# Nanobody design review: Kazal-like domain-containing protein

The target is a Kazal-like domain-containing protein.

Target sequence: MSRAPVAEGGMCGGIAGFQCGEGLSCVMPAGACKTVADASGICRKRPQACTMDYRPVCGCDGKTYGNACSAAGQGVSVAHEGECKAS

Starting nanobody: QVQLVESGGGLVQPGGSLRLSCAASGFTFRYYDAAWFRQAPGKEREGVSWLDWLFGKTTYVDSVKDRFTISRHNANNTVYLQMNMLKPEDTAIYYCAASDSYGLKRGESEYDYWGQGTQVTVSS

Here is the predicted structure of the unmutated complex.
Amino acid sequence: MSRAPVAEGGMCGGIAGFQCGEGLSCVMPAGACKTVADASGICRKRPQACTMDYRPVCGCDGKTYGNACSAAGQGVSVAHEGECKAS
Amino acid sequence: QVQLVESGGGLVQPGGSLRLSCAASGFTFRYYDAAWFRQAPGKEREGVSWLDWLFGKTTYVDSVKDRFTISRHNANNTVYLQMNMLKPEDTAIYYCAASDSYGLKRGESEYDYWGQGTQVTVSS
Repeated sequence: MSRAPVAEGGMCGGIAGFQCGEGLSCVMPAGACKTVADASGICRKRPQACTMDYRPVCGCDGKTYGNACSAAGQGVSVAHEGECKAS
Repeated sequence: QVQLVESGGGLVQPGGSLRLSCAASGFTFRYYDAAWFRQAPGKEREGVSWLDWLFGKTTYVDSVKDRFTISRHNANNTVYLQMNMLKPEDTAIYYCAASDSYGLKRGESEYDYWGQGTQVTVSS
């Protein structure tokens, strides 16, 4: 049986791999996905709209996003500030 | 319920030091931007110091640079403002503020949660 999704404010990630409910994303400080194999964060509502500012970040999925809000809108944690480098 | 409570204000002589505290309940500061603002008598409220939750960056208005230090202590869910070499012009009500934004914002309109303020008076 599947584990129930984590509600807003609850812990996500970790060794157990807790997943946030629909419309939420697992937020972590930048770089957690690179420094901790089982990093944890909290479930927070995904932003519905973002400014068009170009302040790029590299997502933990290896994709560049135009800004941190955009990455959060896709449910992606931030690896580092700036565009992803060729890895 | 979200609540921010400032403490640590008081009367201090020029050159002295104070540490302001901002204790949060209803959310975890680790995942929120934090800021200190101040309002001196007869002036508009102005930003003093900012702490970005995502990247951990700190910034300061020029007039307090190298004298004030913002920090966060996750175990206590508290943000601090260490104020050194205080001057009479630092006299103001100091407010703690928080935001769940993505990217450091400096304007007071970008902050959703505010404390009631704590008075700091620097006088001989």

All structures and binding outcomes here are computed predictions, untested by experiment.

## Trial 1: F55I and Y102L

The way I see it, F55I with Y102L is a large predicted loss for binding against the starting design, the initial reference. In that design, binder Phe55 in CDR2 rests against target Ala30, Val57, Val78, His80 and Glu81, while Tyr102 in CDR3 meets target Val27, Pro47, Ala68, Cys69 and Ala72. The variant cannot be placed reliably on the target, perhaps because branched side chains cover these patches less well than rings. The reference stands.

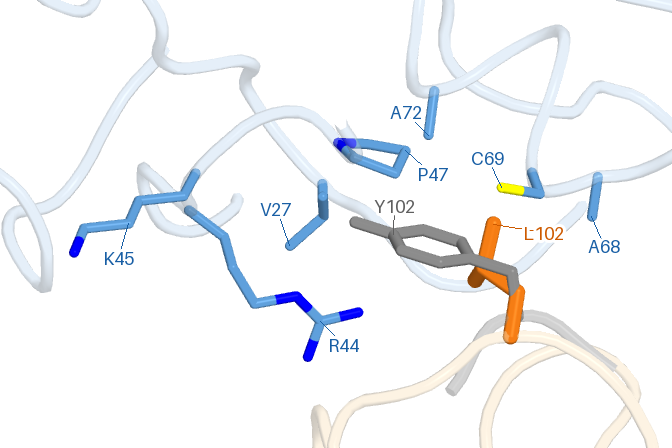
Y102L overlaid on the earlier pose, with the old side chain gray, the new one orange, and target residues including Val27, Pro47 and Cys69 blue. Here and below, any dashes link polar atoms that lie close in one sampled model; some don't hold up in repeat predictions, and the text doesn't count them.

## Trial 2: G103D and L104R

The predicted affinity flag for G103D with L104R is up. Neither original CDR3 residue holds a steady contact. Binder Asp103 now lies against target Thr51 and Cys69 and hydrogen-bonds to the side chain and backbone of Thr51, while Arg104 stays unengaged. Binder Asp100 and Tyr102 also gain hydrogen bonds to target Arg44 and Lys45, though Leu54 loses its backbone bond to target Ala30. The carboxylate, a good hydrogen-bond acceptor, may contribute, but the replacements are not tested separately. This variant becomes the reference.

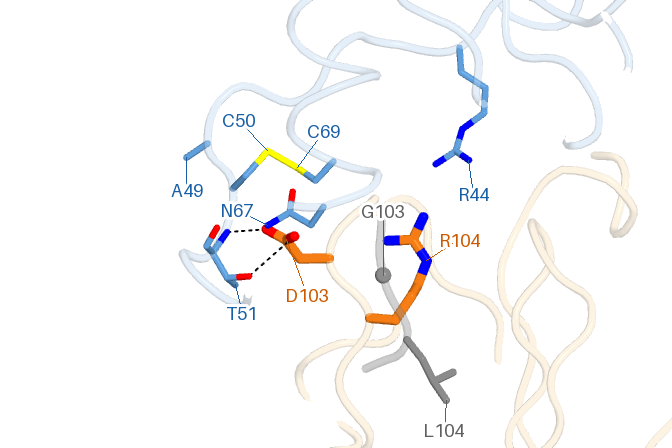
G103D and L104R, with the old binder overlaid on the new pose, near target Cys50, Thr51 and Cys69.

## Trial 3: Y31L and Y102V

Predicted affinity following Y31L and Y102V turns out far lower. In the reference, binder Tyr31 in CDR1 covers target Val27, Met28, Pro29 and Ile42, and Tyr102 bonds to the backbone of target Lys45. No dependable complex emerges, plausibly because the smaller side chains leave nonpolar surface uncovered. Both replacements are dropped.

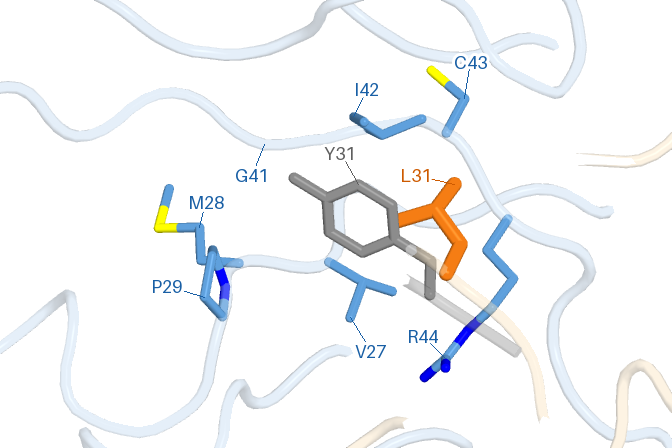
Y31L beside target Val27, Met28, Pro29 and Ile42.

## Trial 4: Y32F and L54P

I read Y32F with L54P as a predicted gain for binding. Binder Phe32 keeps the tyrosine's contact with target Arg44 and adds Ile42. In CDR2, Pro54 trades the leucine's contacts with target Ala30 and Val78 for helical Ala68, which binder Trp53 now also reaches. A less polar ring may suit the isoleucine, and proline may steady the loop. Both enter the reference.

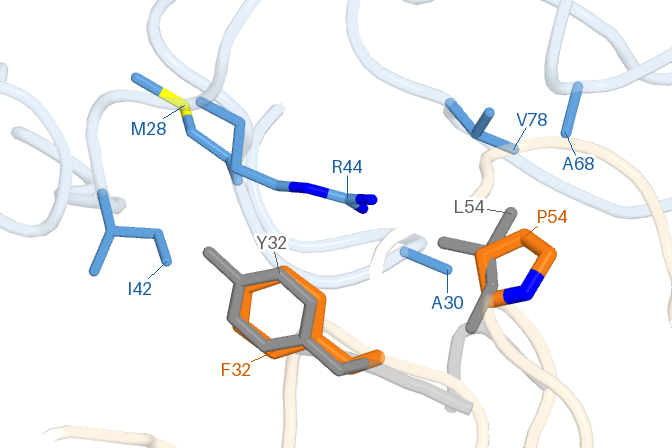
L54P and Y32F with target Ala30, Ile42, Arg44, Ala68 and Val78.

## Trial 5: R30K and Y102V

For R30K with Y102V, modelled affinity is sharply down. Binder Arg30 in CDR1 normally touches target Pro29, whereas Tyr102 spans target Arg44, Lys45, Pro47, Cys69 and Ala72. The variant finds no convincing binding position. Lysine preserves charge but valine lacks tyrosine's reach and hydroxyl, making Y102V the likelier cause. The reference is unchanged.

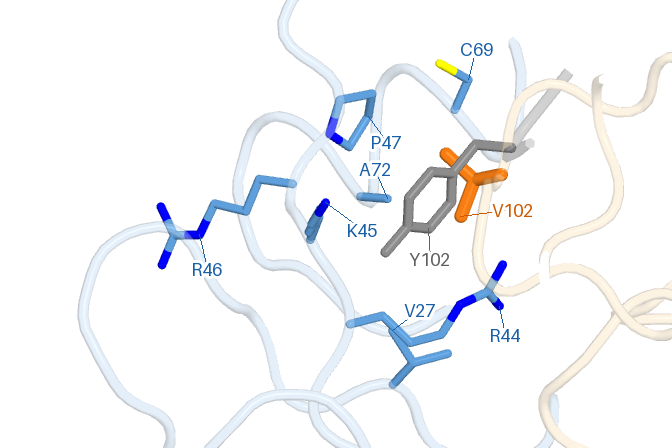
Y102V among target Arg44, Lys45, Pro47 and Cys69.

## Trial 6: Y31L and Y102G

Computed affinity after Y31L and Y102G comes out far lower. Leucine replaces the binder ring lying across target Val27, Pro29 and Ile42, and glycine removes the entire side chain facing target Pro47 and Cys69. The resulting complex is too uncertain to interpret, and neither replacement is kept.

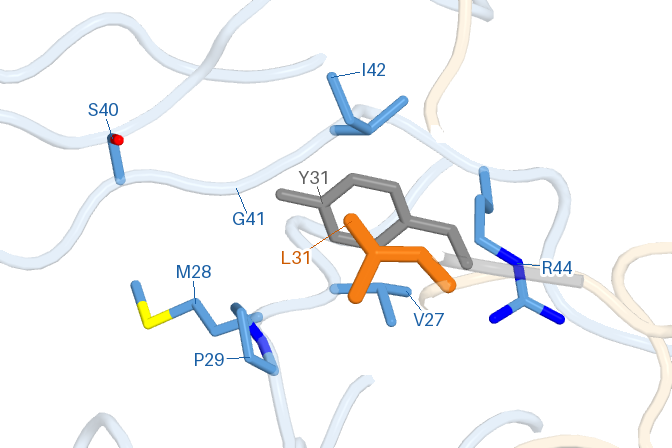
Y31L near target Val27, Pro29, Gly41 and Ile42.

## Trial 7: F55Y and Y102L

To my eye, F55Y with Y102L is a heavy predicted loss. Binder position 55 stays aromatic this time, yet the model again fails to settle on a placement. That casts suspicion on Y102L, shared with trial 1, although an added hydroxyl near target Val57 and Val78 could also hurt. The reference holds.

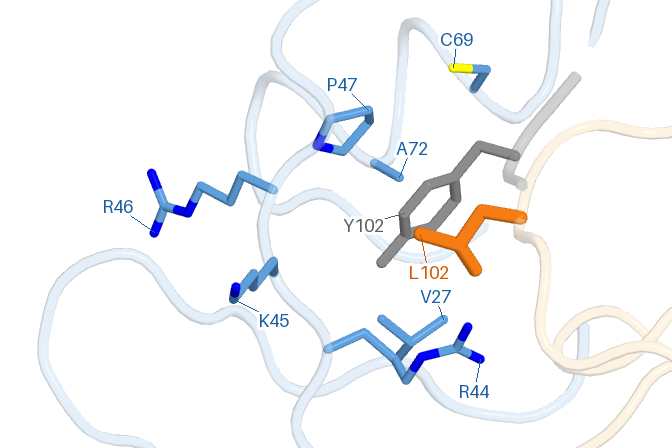
Y102L with target Lys45, Pro47, Cys69 and Ala72.

## Trial 8: D52F and S101Q

With D52F and S101Q, the predicted affinity flag points up. Binder position 52 in CDR2 has no lasting target contact as either residue, and position 101 in CDR3 only grazes target Arg44 before and after. The contacts do not explain the gain. Both replacements join the reference.

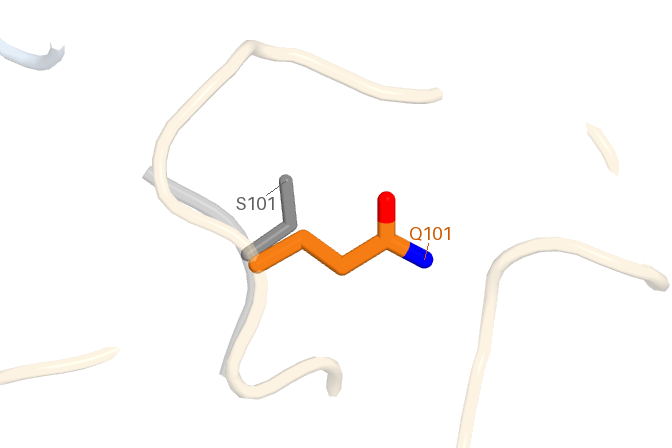
S101Q, with no target residue near enough to draw.

## Trial 9: R30N and F55I

Expected affinity following R30N and F55I proves far lower. Binder Tyr102 is intact, but the variant still has no trustworthy bound arrangement. Removing the Phe55 ring from the patch around target Val57, Val78 and His80 seems more damaging than shortening the side chain at target Pro29, though neither change is isolated. Both are discarded.

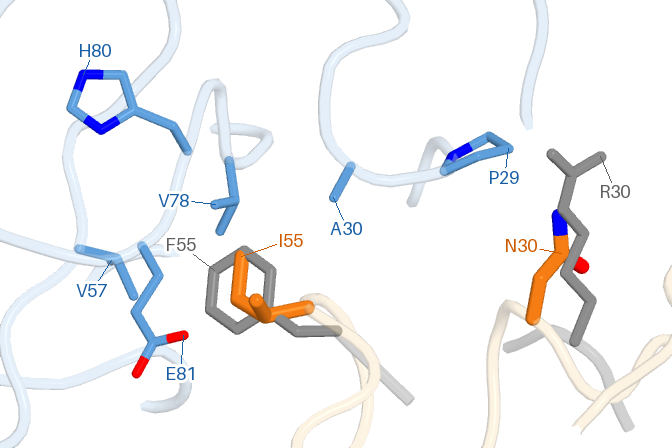
F55I and R30N with target Pro29, Val57, Val78 and His80.

## Trial 10: Y31R and F32Y

As I see it, Y31R with F32Y is a major loss for predicted binding. Binder Tyr31 and Phe32 both lean on target Ile42 in the reference, while the variant's contacts cannot be assigned. Arginine would bring charge to a largely nonpolar patch, probably a harsher change than restoring the neighbouring hydroxyl. The reference stays.

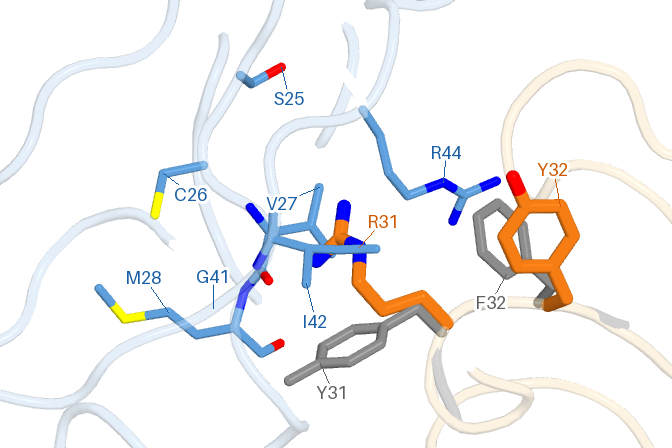
Y31R and F32Y overlaid on the earlier pose, near target Val27, Met28, Ile42 and Arg44.

## Trial 11: Y102R and R104K

The computed affinity reading for Y102R with R104K is steeply down. Binder Arg104 sits against the like-charged target Arg55 in the reference, and lysine keeps that charge. Arginine at binder position 102 would add another positive group near target Arg44 and Lys45 while giving up the ring, which may explain why no credible complex forms. Neither is retained.

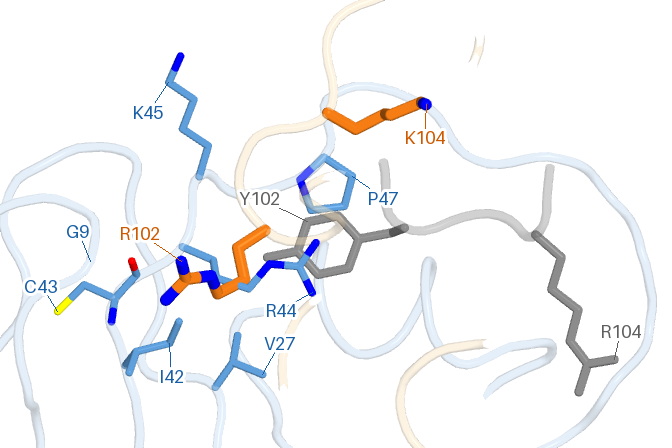
Y102R and R104K overlaid on the earlier pose, with target Val27, Arg44, Lys45 and Pro47.

## Trial 12: F32W and D100S

Predicted affinity following F32W and D100S turns out lower. Binder Ser100 keeps the backbone hydrogen bond to target Arg44 and removes a negative charge near target Glu8. Binder Trp32, however, loses target Ile42 and only brushes Arg44, suggesting that the larger ring fits poorly. The reference is unchanged.

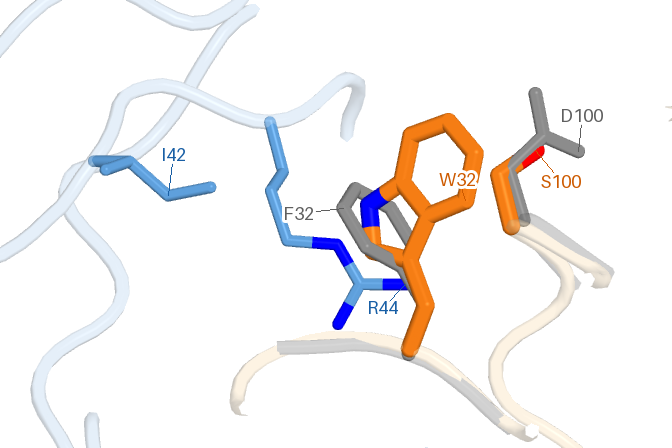
D100S and F32W beside target Ile42 and Arg44.

## Trial 13: P54M and D103N

I take P54M with D103N as a large predicted loss. Binder Met54 keeps target Ala68 and adds Val78, but Asn103 retains only target Cys69, losing Cys50 and the hydrogen bonds to Thr51. Binder Phe32 also disengages. The neutral amide may substitute poorly for the carboxylate, and removing proline may shift the fit. Both are dropped.

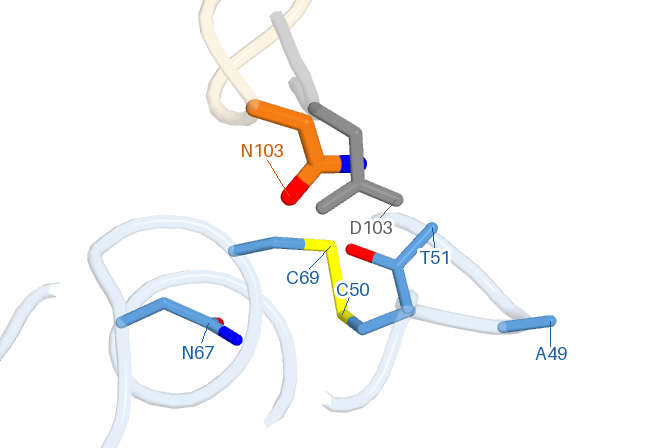
D103N near target Cys50, Thr51 and Cys69.

## Trial 14: R30I and F32Y

The predicted affinity flag for R30I with F32Y is essentially flat. Binder Ile30 still touches target Pro29, and Tyr32 keeps target Ile42 and Arg44. Both appear tolerated, which points toward Y31R in trial 10 and cautions against crediting Y32F alone in trial 4. The reference remains as it is.

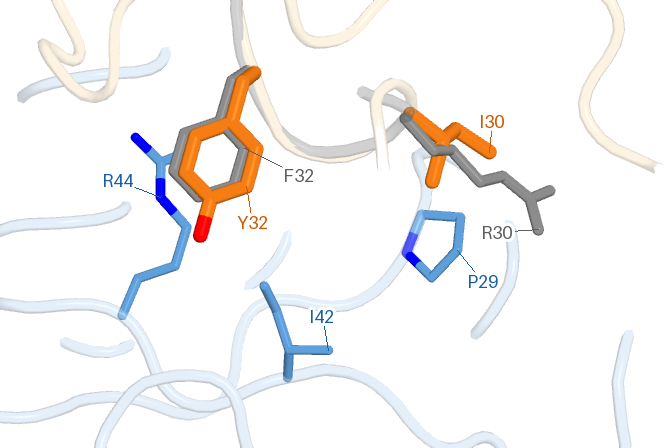
F32Y and R30I with target Pro29, Ile42 and Arg44.

## Trial 15: F32L and P54R

Modelled affinity after F32L and P54R ends up far lower. The binder gives up a ring against target Ile42 and Arg44, and exchanges compact proline at target Ala68 for a long, charged side chain. Either could account for the lack of a reliable placement, and neither carries forward.

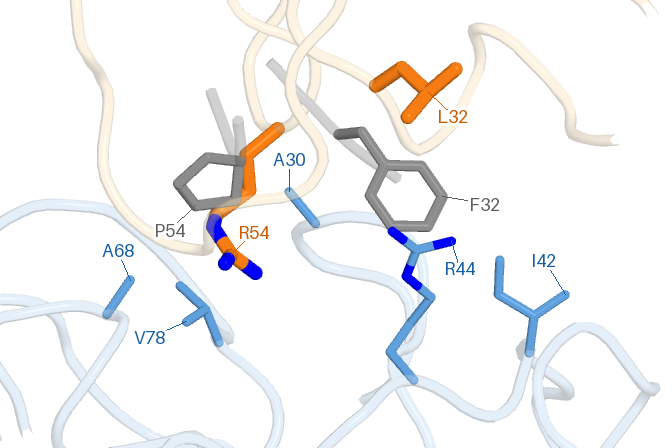
P54R and F32L with target Ile42, Arg44 and Ala68.

## Trial 16: R30K and Q101S

In my view, R30K with Q101S is a predicted loss for binding. Binder Lys30 only skims target Pro29, where arginine rests more fully, and Ser101 is as marginal at target Arg44 as glutamine is. Undoing part of trial 8 may matter, but these small contact changes settle little. The reference stands.

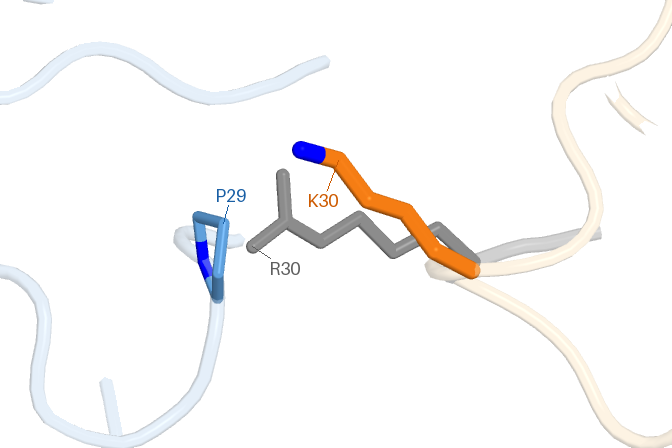
R30K beside target Pro29.

## Trial 17: F32N and R104Q

For F32N with R104Q, expected affinity is sharply down. Binder Gln104 replaces the like-charge pairing at target Arg55 with a hydrogen bond, and binder Lys105 gains a salt bridge to target Asp53. Yet Asn32 loses target Ile42 and scarcely reaches Arg44, and other packing thins. The polar gains apparently cannot compensate, and both replacements are set aside.

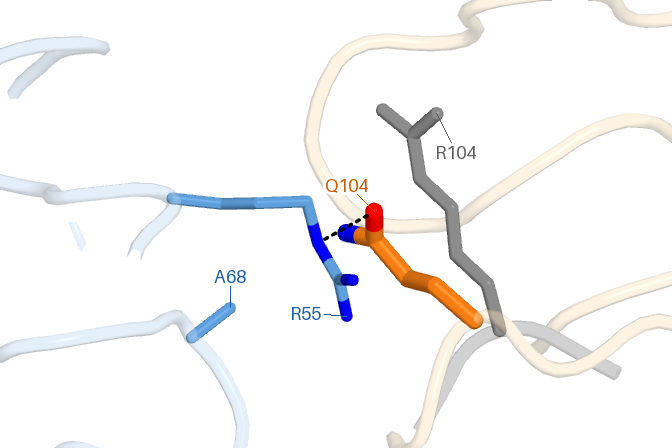
R104Q with target Arg55 and Ala68.

## Trial 18: D33N and K105L

Predicted affinity following D33N and K105L turns out higher. Binder position 33 in CDR1 remains without a steady contact, and position 105 in CDR3 only grazes target Thr51 either way. Binder Tyr102 picks up packing against target Val27 and loses it at Lys45. Both replacements remove charge, but the contacts offer no clear explanation. This variant becomes the reference.

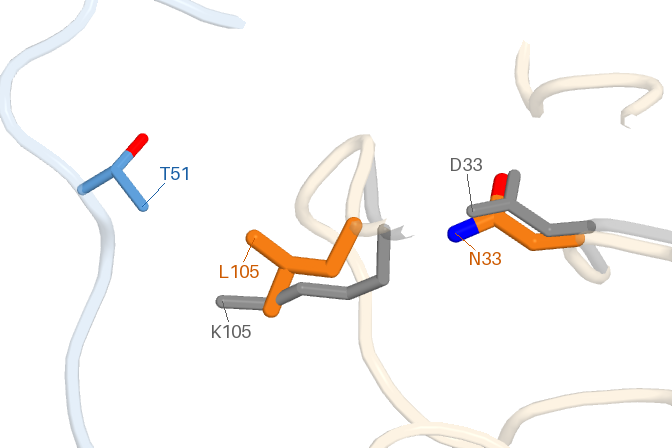
K105L and D33N with target Thr51.

## The final design

The best design carries Y32F, D33N, D52F, L54P, S101Q, G103D, L104R and K105L. It is predicted to bind far better than the start, with a confidently modelled interface.

Final sequence: QVQLVESGGGLVQPGGSLRLSCAASGFTFRYFNAAWFRQAPGKEREGVSWLFWPFGKTTYVDSVKDRFTISRHNANNTVYLQMNMLKPEDTAIYYCAASDQYDRLRGESEYDYWGQGTQVTVSS

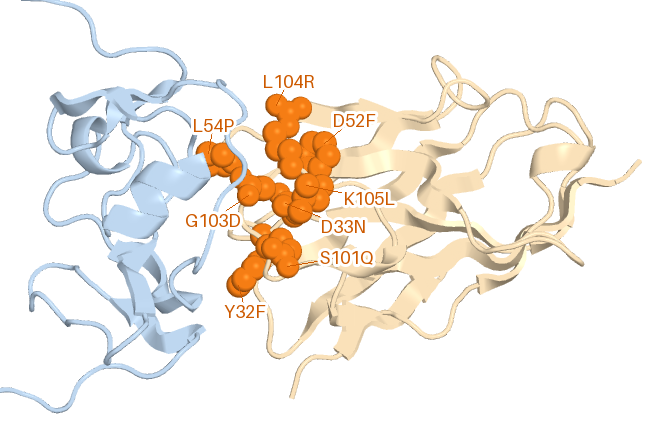
The final complex, with the target pale blue, the binder pale orange and side chains that differ from the start as orange spheres.

## What this target wants from a binder

The predictions favor aromatic side chains on the target's largely nonpolar patches: binder Tyr31 on target Val27, Pro29 and Ile42; binder Phe55 around target Val57, Val78 and His80; and binder Tyr102 among target Pro47, Cys69 and Ala72, bonded to the Lys45 backbone. Every variant altering one of these fares far worse, though each carries a second replacement.

They also favor a carboxylate at binder position 103 for target Thr51, compact proline at binder 54 for target Ala68, and phenylalanine or tyrosine at binder 32 for target Ile42 and Arg44. Binder Trp53 adds packing and Lys57 forms a salt bridge with target Glu81, but neither is tested. Binder position 30 appears to accept isoleucine. Its Asn33, Phe52, Gln101 and Leu105 accompany predicted gains and are worth keeping despite their unclear roles.

The predictions argue against aliphatic or charged substitutes for the main aromatic residues, and against tryptophan or smaller side chains at binder 32. Relieving the like charges near target Glu8 or Arg55 brings no net predicted benefit in variants that also lose packing.